Target, an SMI1/KNR4 family protein from Pseudomonadota: MDAFQFNKEVKPLLKGYSVEYSTFANGDFGELERIELEGFNKLATVEFWSEGWIGIDIYDYAGDEQVMNILLSPEEKDLVPKAFEKFLDTLNRNS

Starting antibody Fv, numbered sequentially along each chain: VH: QVQLVQSGAEVKKPGASVKVSCKASGYTFTGWYMHWVRQAPGQGLEWMGRINPRIDRSKYAPRLQDRVTMTRDTSTSTVYMELSSLRSEDTAVYYCAREELIRSIAYWGQGTTVTVSS VL: DVVMTQSPLSLPVTLGQPASISCKSSQSLVNSYGNTFFHWFQQRPGQSPRRLIYKVSIRASGVPDRFSGSGSGTDFTLKISRVEAEDVGVYYCMQATHTPYTFGQGTRLEIK

Folding the sequences together gives this model.
């Protein structure tokens, strides 16, 4: 999974969220591609690092709590599909 | 290189407020959460909260939430922490600290000493 | 709030000898995705804290390989295989799995 694949395969399954893509150079883990989704009182952040790290964070403003937080190393690729299944479930449960 | 440069030391009386600044450089300011952590003399570290500088949204430690406000100015790449109704136990060094990976604080400012005395 | 308890609080060590610092949390630091947001920081005398180890066992950039972290759940350990003079300072554990983020009391490492 990378930002291109996210835009192709994941983003279309999310209705009612505004989406912003950003790129940041020169991080400790290479280039960062960040995707921020906002809607339904939630802010979701997905991070793809060029060295293979993937971060997912969902903050719920209504409950003032983090409802998803995961950081996958480059060696944890087999966990990526389940992480994005939970990501979709979390953002679509209250949309 | 990532640099966080904080404002100078402050001396305050009980009941006053203090506003500490943290100017960021060497990275895209809005792309990273900024945290505030304080350290009372001879004591350990206490997390005060964090701000998302892109959307100006903050989460505060419950113990401080009634007295702390975190803000930012994207035009100067600066975050601010304001603590009101100061007490002697608020005497501490106050640090801004930038996140690198999610929930992983990586880069720390030089610290700002705030002294609250009558 | 999650309480983080370090031991020992004071650690005198002979140069070249190993050192070990324990940190225990009042509740599990493993989230539902198996991530453990547990970190170690070093604060040398007169300096700001610096990131030493993150996610239990990953050394931050520029940290010598004599530093290692281990543990799971509620029990965590920082080890220094051979203490050097530059290692003097206070070591803090921190958890960020639960809000608010909380730190241990610190362990002061000194050369005896």

All structures and outcomes described here were predicted by computation, and none was measured in an experiment.

## Step 1: VL Y33H

VL Y33H scored below the starting design, which remained the working design. In CDR-L1, the tyrosine had rested against target M68, I70 and K86, whereas the histidine variant could not be placed with confidence. The smaller, more polar ring may have covered this patch less well.

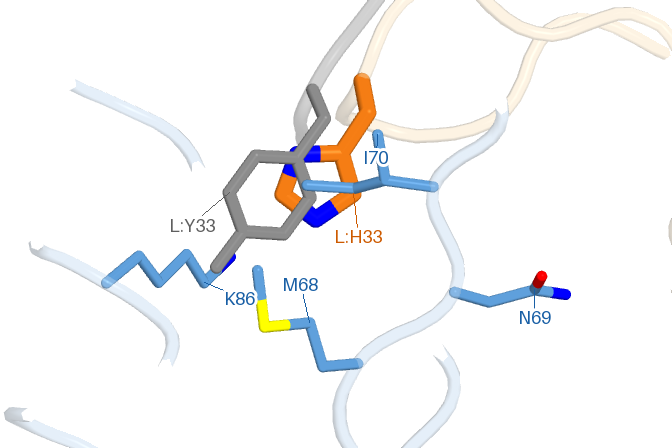
VL Y33H near target M68, I70 and K86, with the old side chain in gray, the new one in orange and target residues in blue. Throughout, dashed lines are the polar contacts of just the one model drawn; the text follows the consensus of the predictions, so the two can differ.

## Step 2: VH I55F

The predicted effect of VH I55F, in CDR-H2, was negative. Isoleucine had packed against target Y61, and no reliable complex emerged with phenylalanine. Both are hydrophobic, so the difficulty was probably one of size or shape.

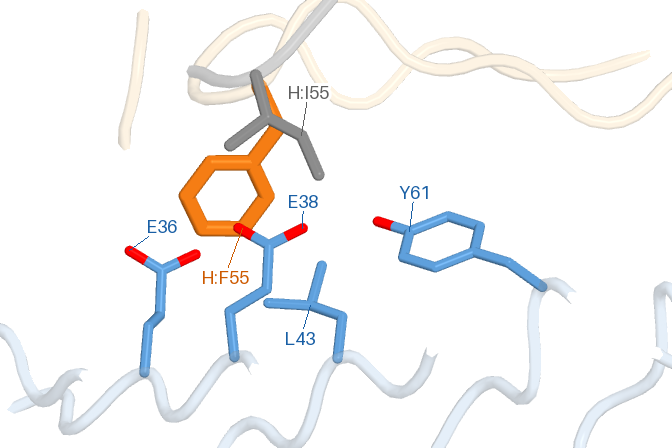
VH I55F, overlaid on the earlier design's pose, with target E36, E38, L43 and Y61.

## Step 3: VL N35T

VL N35T scored far above the working design and was carried forward. The CDR-L1 asparagine had touched target I70 and L71 and hydrogen-bonded to the L71 backbone. Threonine kept both interactions with L71 but gave up I70. Elsewhere, VH R57 gained a hydrogen bond to target Y59 and VH E100 reached target W49, while VH I102 lost contact with target D57. The compact, branched side chain may have let the Fv seat more favorably.

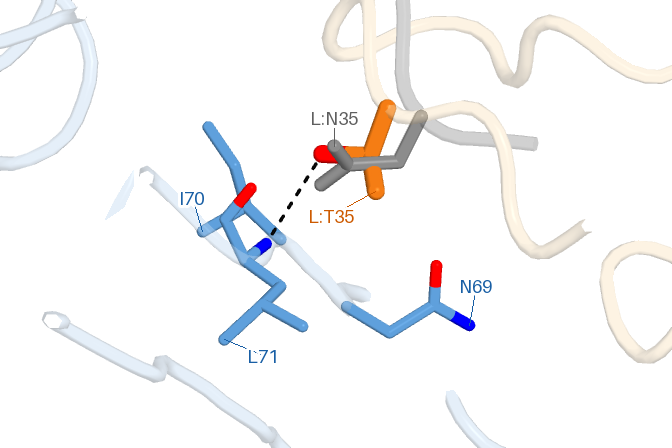
VL N35T beside target N69, I70 and L71.

## Step 4: VH E100H

VH E100H, in CDR-H3, was predicted to weaken binding greatly. Although close to the like charge of target D28, the glutamate had hydrogen-bonded to that residue's backbone and packed against target D28, F29 and W49. Histidine gave no dependable binding geometry, suggesting that these interactions outweighed any repulsion.

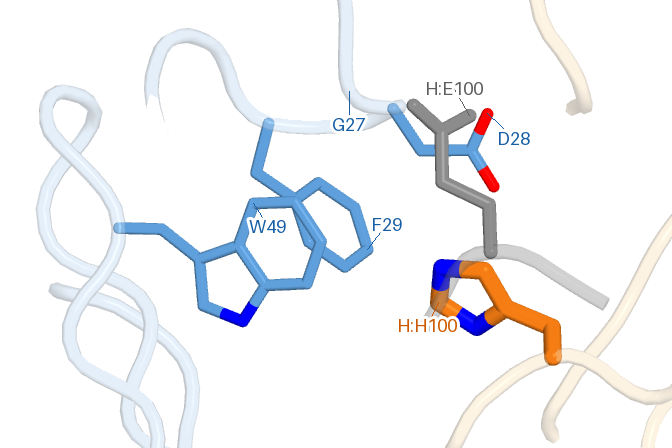
VH E100H with target G27, D28, F29 and W49.

## Step 5: VH E100K

The charge reversal VH E100K scored far below the working design. Lysine could in principle have paired with target D28, but the modelled complex was uncertain. Unlike glutamate, its side chain cannot accept a hydrogen bond, and both replacements were consistent with a specific fit between the carboxylate and the target backbone.

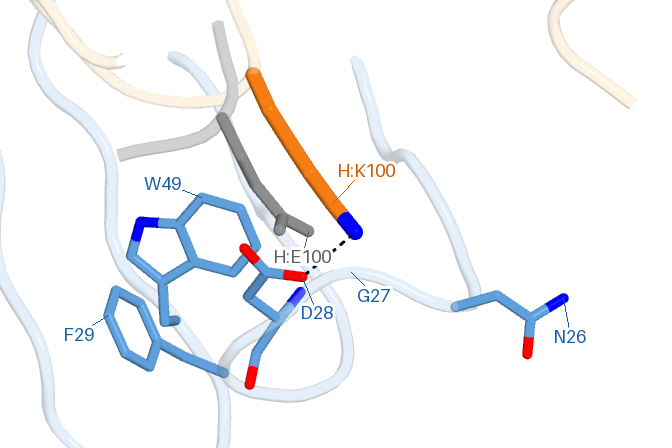
VH E100K with target N26, G27, D28, F29 and W49.

## Step 6: VL T35W

VL T35W was predicted to be very harmful. Threonine had lain against target L71 and bonded to its backbone, while the tryptophan variant had no trustworthy placement. The indole was probably too bulky for such a close approach.

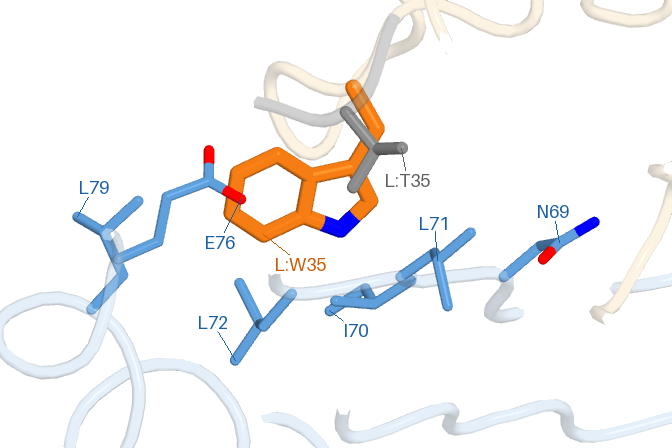
VL T35W among target I70, L71, L72, E76 and L79.

## Step 7: VL I58T

VL I58T had a large positive predicted effect and entered the working design. This CDR-L2 position packed against target W53 both before and after, so the contacts did not explain the gain. One possibility is that a smaller, more polar residue was better suited to partial solvent exposure.

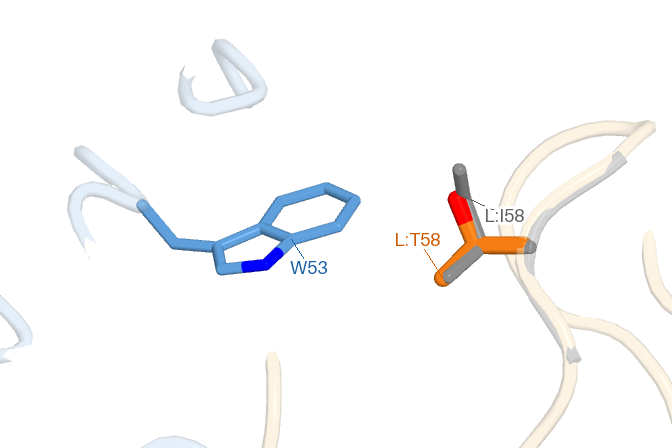
VL I58T next to target W53.

## Step 8: VH L101W

With VH L101W, the Fv scored far below the working design. The CDR-H3 leucine had sat within a hydrophobic cluster of target F29, W49, W53 and L71. No convincing arrangement was found with tryptophan, which likely overfilled the space.

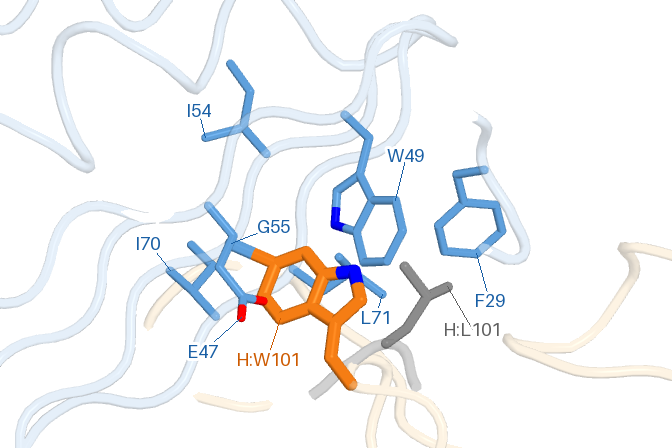
VH L101W amid target F29, E47, W49 and L71.

## Step 9: VL Y54F

The framework replacement VL Y54F was predicted to strengthen binding and was retained. Tyrosine had contacted target F29, and phenylalanine contacted both F29 and W53. Removing the hydroxyl plausibly let the ring settle against these two aromatic residues without burying a polar group.

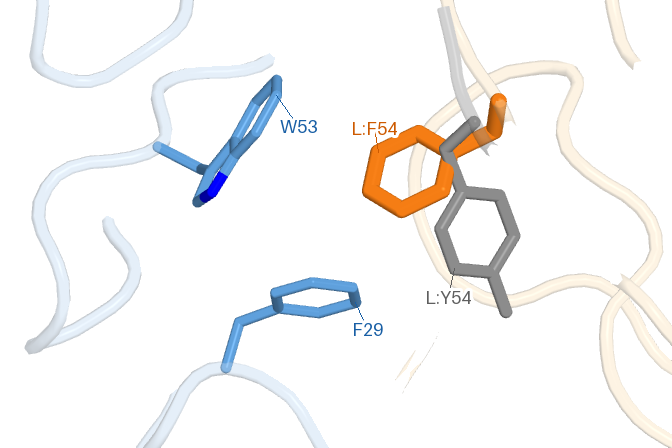
VL Y54F with target F29 and W53.

## Step 10: VH R50H

VH R50H was predicted to be harmless, scoring about level with the working design, and was not adopted. The CDR-H2 arginine had only grazed target Y59 and Q66, and histidine made no persistent contact, so little direct interaction appeared to be at stake.

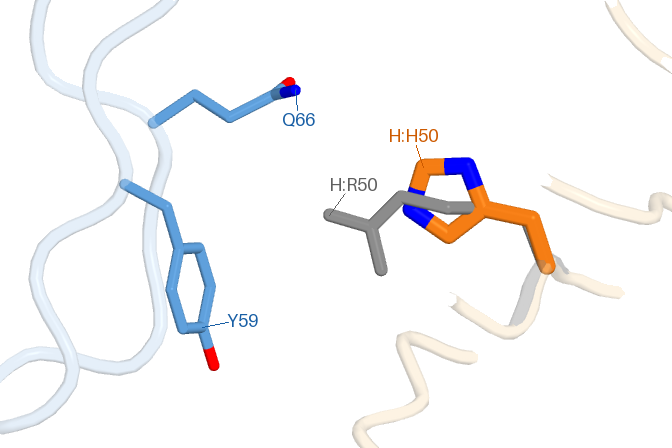
VH R50H with target Y59 and Q66.

## Step 11: VH R50T

VH R50T scored below the working design. Threonine also lost the marginal contacts with target Y59 and Q66. In addition, VH R54 lost its salt bridge to target E38, and VH I55 and R103 no longer packed against target L43 and N69, respectively, although VH K59 gained a salt bridge to target D64. Because histidine was tolerated, the cost may have been indirect, with the smaller threonine giving nearby loops less support.

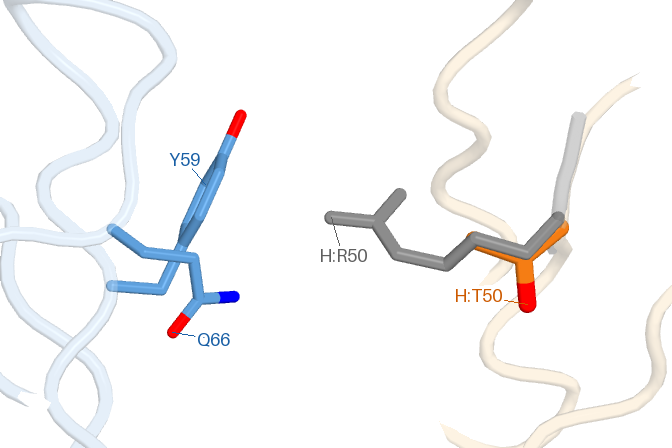
VH R50T with target Y59 and Q66.

## Step 12: VL T35Y

The predicted effect of VL T35Y was strongly negative. Tyrosine lay against target I70 and L72 instead of L71 and lacked threonine's hydrogen bond to the L71 backbone. The bond from VH R57 to target Y59 also disappeared. Together with tryptophan, this suggested that a large ring could not substitute for a short polar anchor.

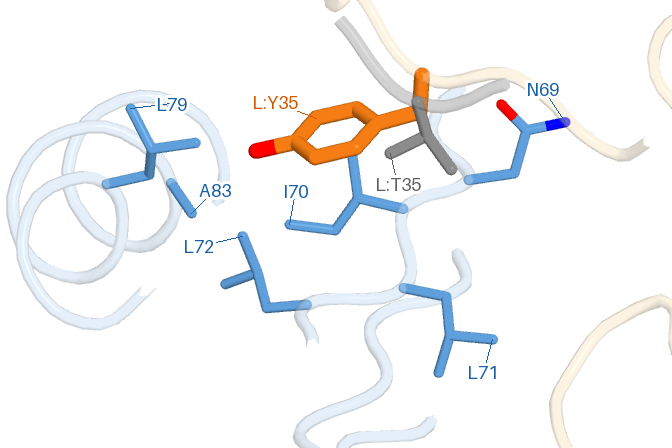
VL T35Y among target I70, L71, L72, L79 and A83.

## Step 13: VL N31T

VL N31T, in CDR-L1, was predicted to weaken binding substantially. Asparagine had hydrogen-bonded to the backbone of target N69, a residue that threonine scarcely reached. VH R54, I55 and R57 lost interactions with target E38, L43 and Y59, respectively. A new salt bridge between VH K59 and target D64, and packing of VL T35 against target I70, did not compensate. The asparagine may have helped to orient the whole Fv.

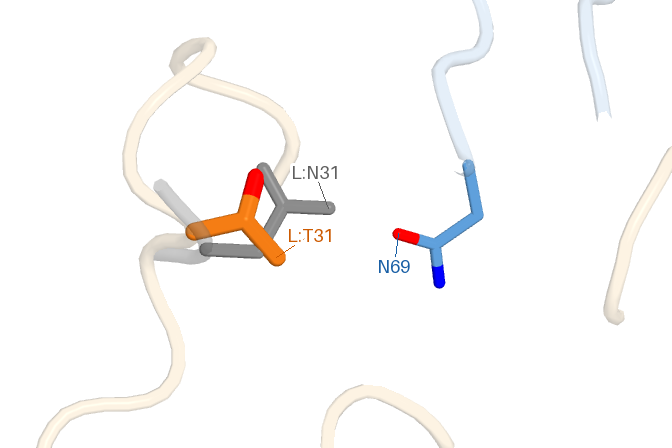
VL N31T beside target N69.

## Step 14: VH I102P

VH I102P was predicted to be harmful. In CDR-H3, isoleucine had covered target strand residues G55, I56 and D57, whereas proline met target W49 and L71. VH W32 and E100 both lost contact with target W49, and VH W32 also left target L32. Proline's constrained backbone may have reshaped the loop.

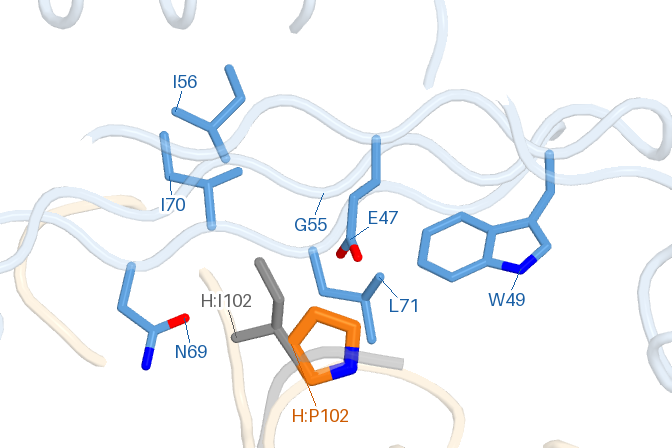
VH I102P with target W49, G55, I56 and L71.

## Step 15: VL Y33D

The VL Y33D variant scored below the working design. Aspartate kept contact with target M68, I70 and K86, formed a salt bridge with K86, and bonded to the target backbone at N69 instead of V67. However, VH R103 lost its hydrogen bond to target Q66, and VL T35 its packing against target L71. As with histidine, the result suggested that tyrosine's larger ring suited this surface better, even against an added charge pair.

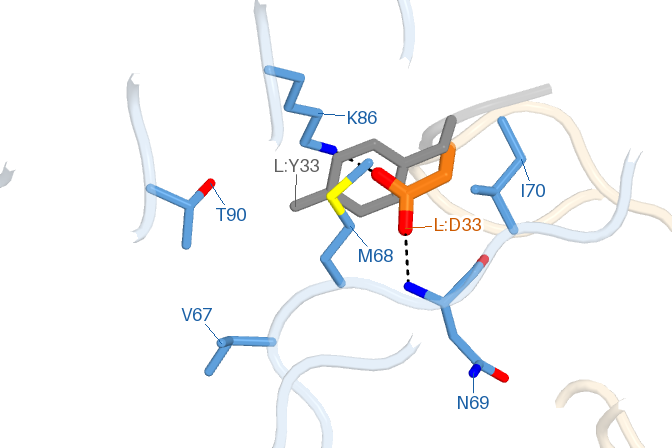
VL Y33D with target V67, M68, N69, I70 and K86.

## Step 16: VH I102R

VH I102R had a negative predicted effect. Arginine gave up target G55 and I56, touched T45 and D57, and formed a salt bridge with E47, but it also approached the positive charge of target R34. VH R57 and E100 lost packing against target Y61 and D28, respectively, while VH R54 gained target L43. Repulsion and poorer coverage of the strand probably outweighed the ion pair.

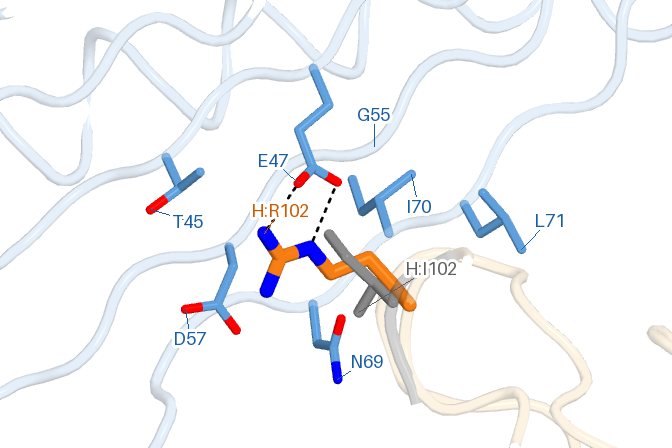
VH I102R with target T45, E47, G55 and D57.

## Step 17: VL N31Q

VL N31Q scored far below the working design. Glutamine preserved the amide but only brushed target N69, without the backbone hydrogen bond. VL Y33 lost its bond to target V67, and VH R54 and I55 again lost target E38 and L43. Taken with threonine, this implied that both the amide and its exact reach mattered.

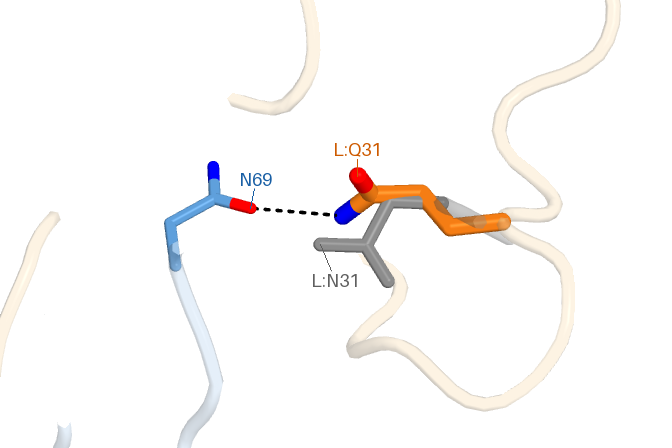
VL N31Q beside target N69.

## Final design and predicted preferences

The best design carried VL N35T, Y54F and I58T and scored far above the start.

Final sequence: VH: QVQLVQSGAEVKKPGASVKVSCKASGYTFTGWYMHWVRQAPGQGLEWMGRINPRIDRSKYAPRLQDRVTMTRDTSTSTVYMELSSLRSEDTAVYYCAREELIRSIAYWGQGTTVTVSS VL: DVVMTQSPLSLPVTLGQPASISCKSSQSLVNSYGTTFFHWFQQRPGQSPRRLIFKVSTRASGVPDRFSGSGSGTDFTLKISRVEAEDVGVYYCMQATHTPYTFGQGTRLEIK

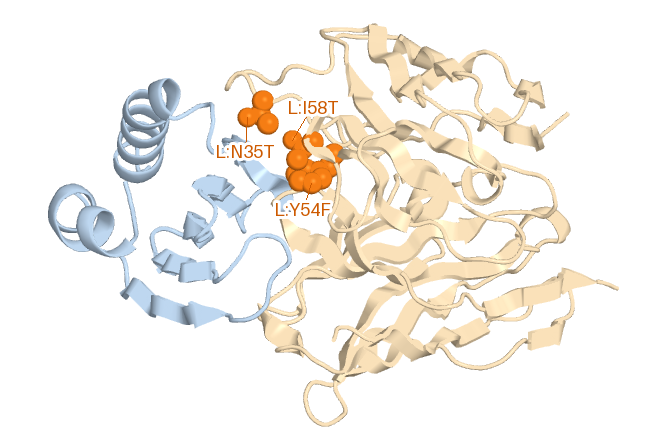
The final complex, with the target in pale blue, the binder in pale orange and side chains that differ from the start as orange spheres.

The predictions favored medium-sized aliphatic residues in CDR-H3, with VH L101 against target F29, W49, W53 and L71, and VH I102 across target G55 to D57. Alongside them, target W53 was best served by phenylalanine at VL 54 and threonine at VL 58. Hydrogen bonds to the target backbone were the other recurring feature: VH E100 to D28, VL N31 to N69, VL Y33 to V67 and VL T35 to L71. In CDR-H2, isoleucine was preferred to phenylalanine at VH 55, beside target Y61. Modelled salt bridges, including VH R54 with target E36 and E38, added to the interface but were not probed by replacement.

The predictions disfavored large rings at VL 35 and VH 101, proline or arginine at VH 102, histidine or lysine at VH 100, threonine at VH 50, smaller polar residues at VL 33, and a longer or shorter reach at VL 31. Overall, they favored close fit and preserved backbone hydrogen bonds over added bulk or new salt bridges.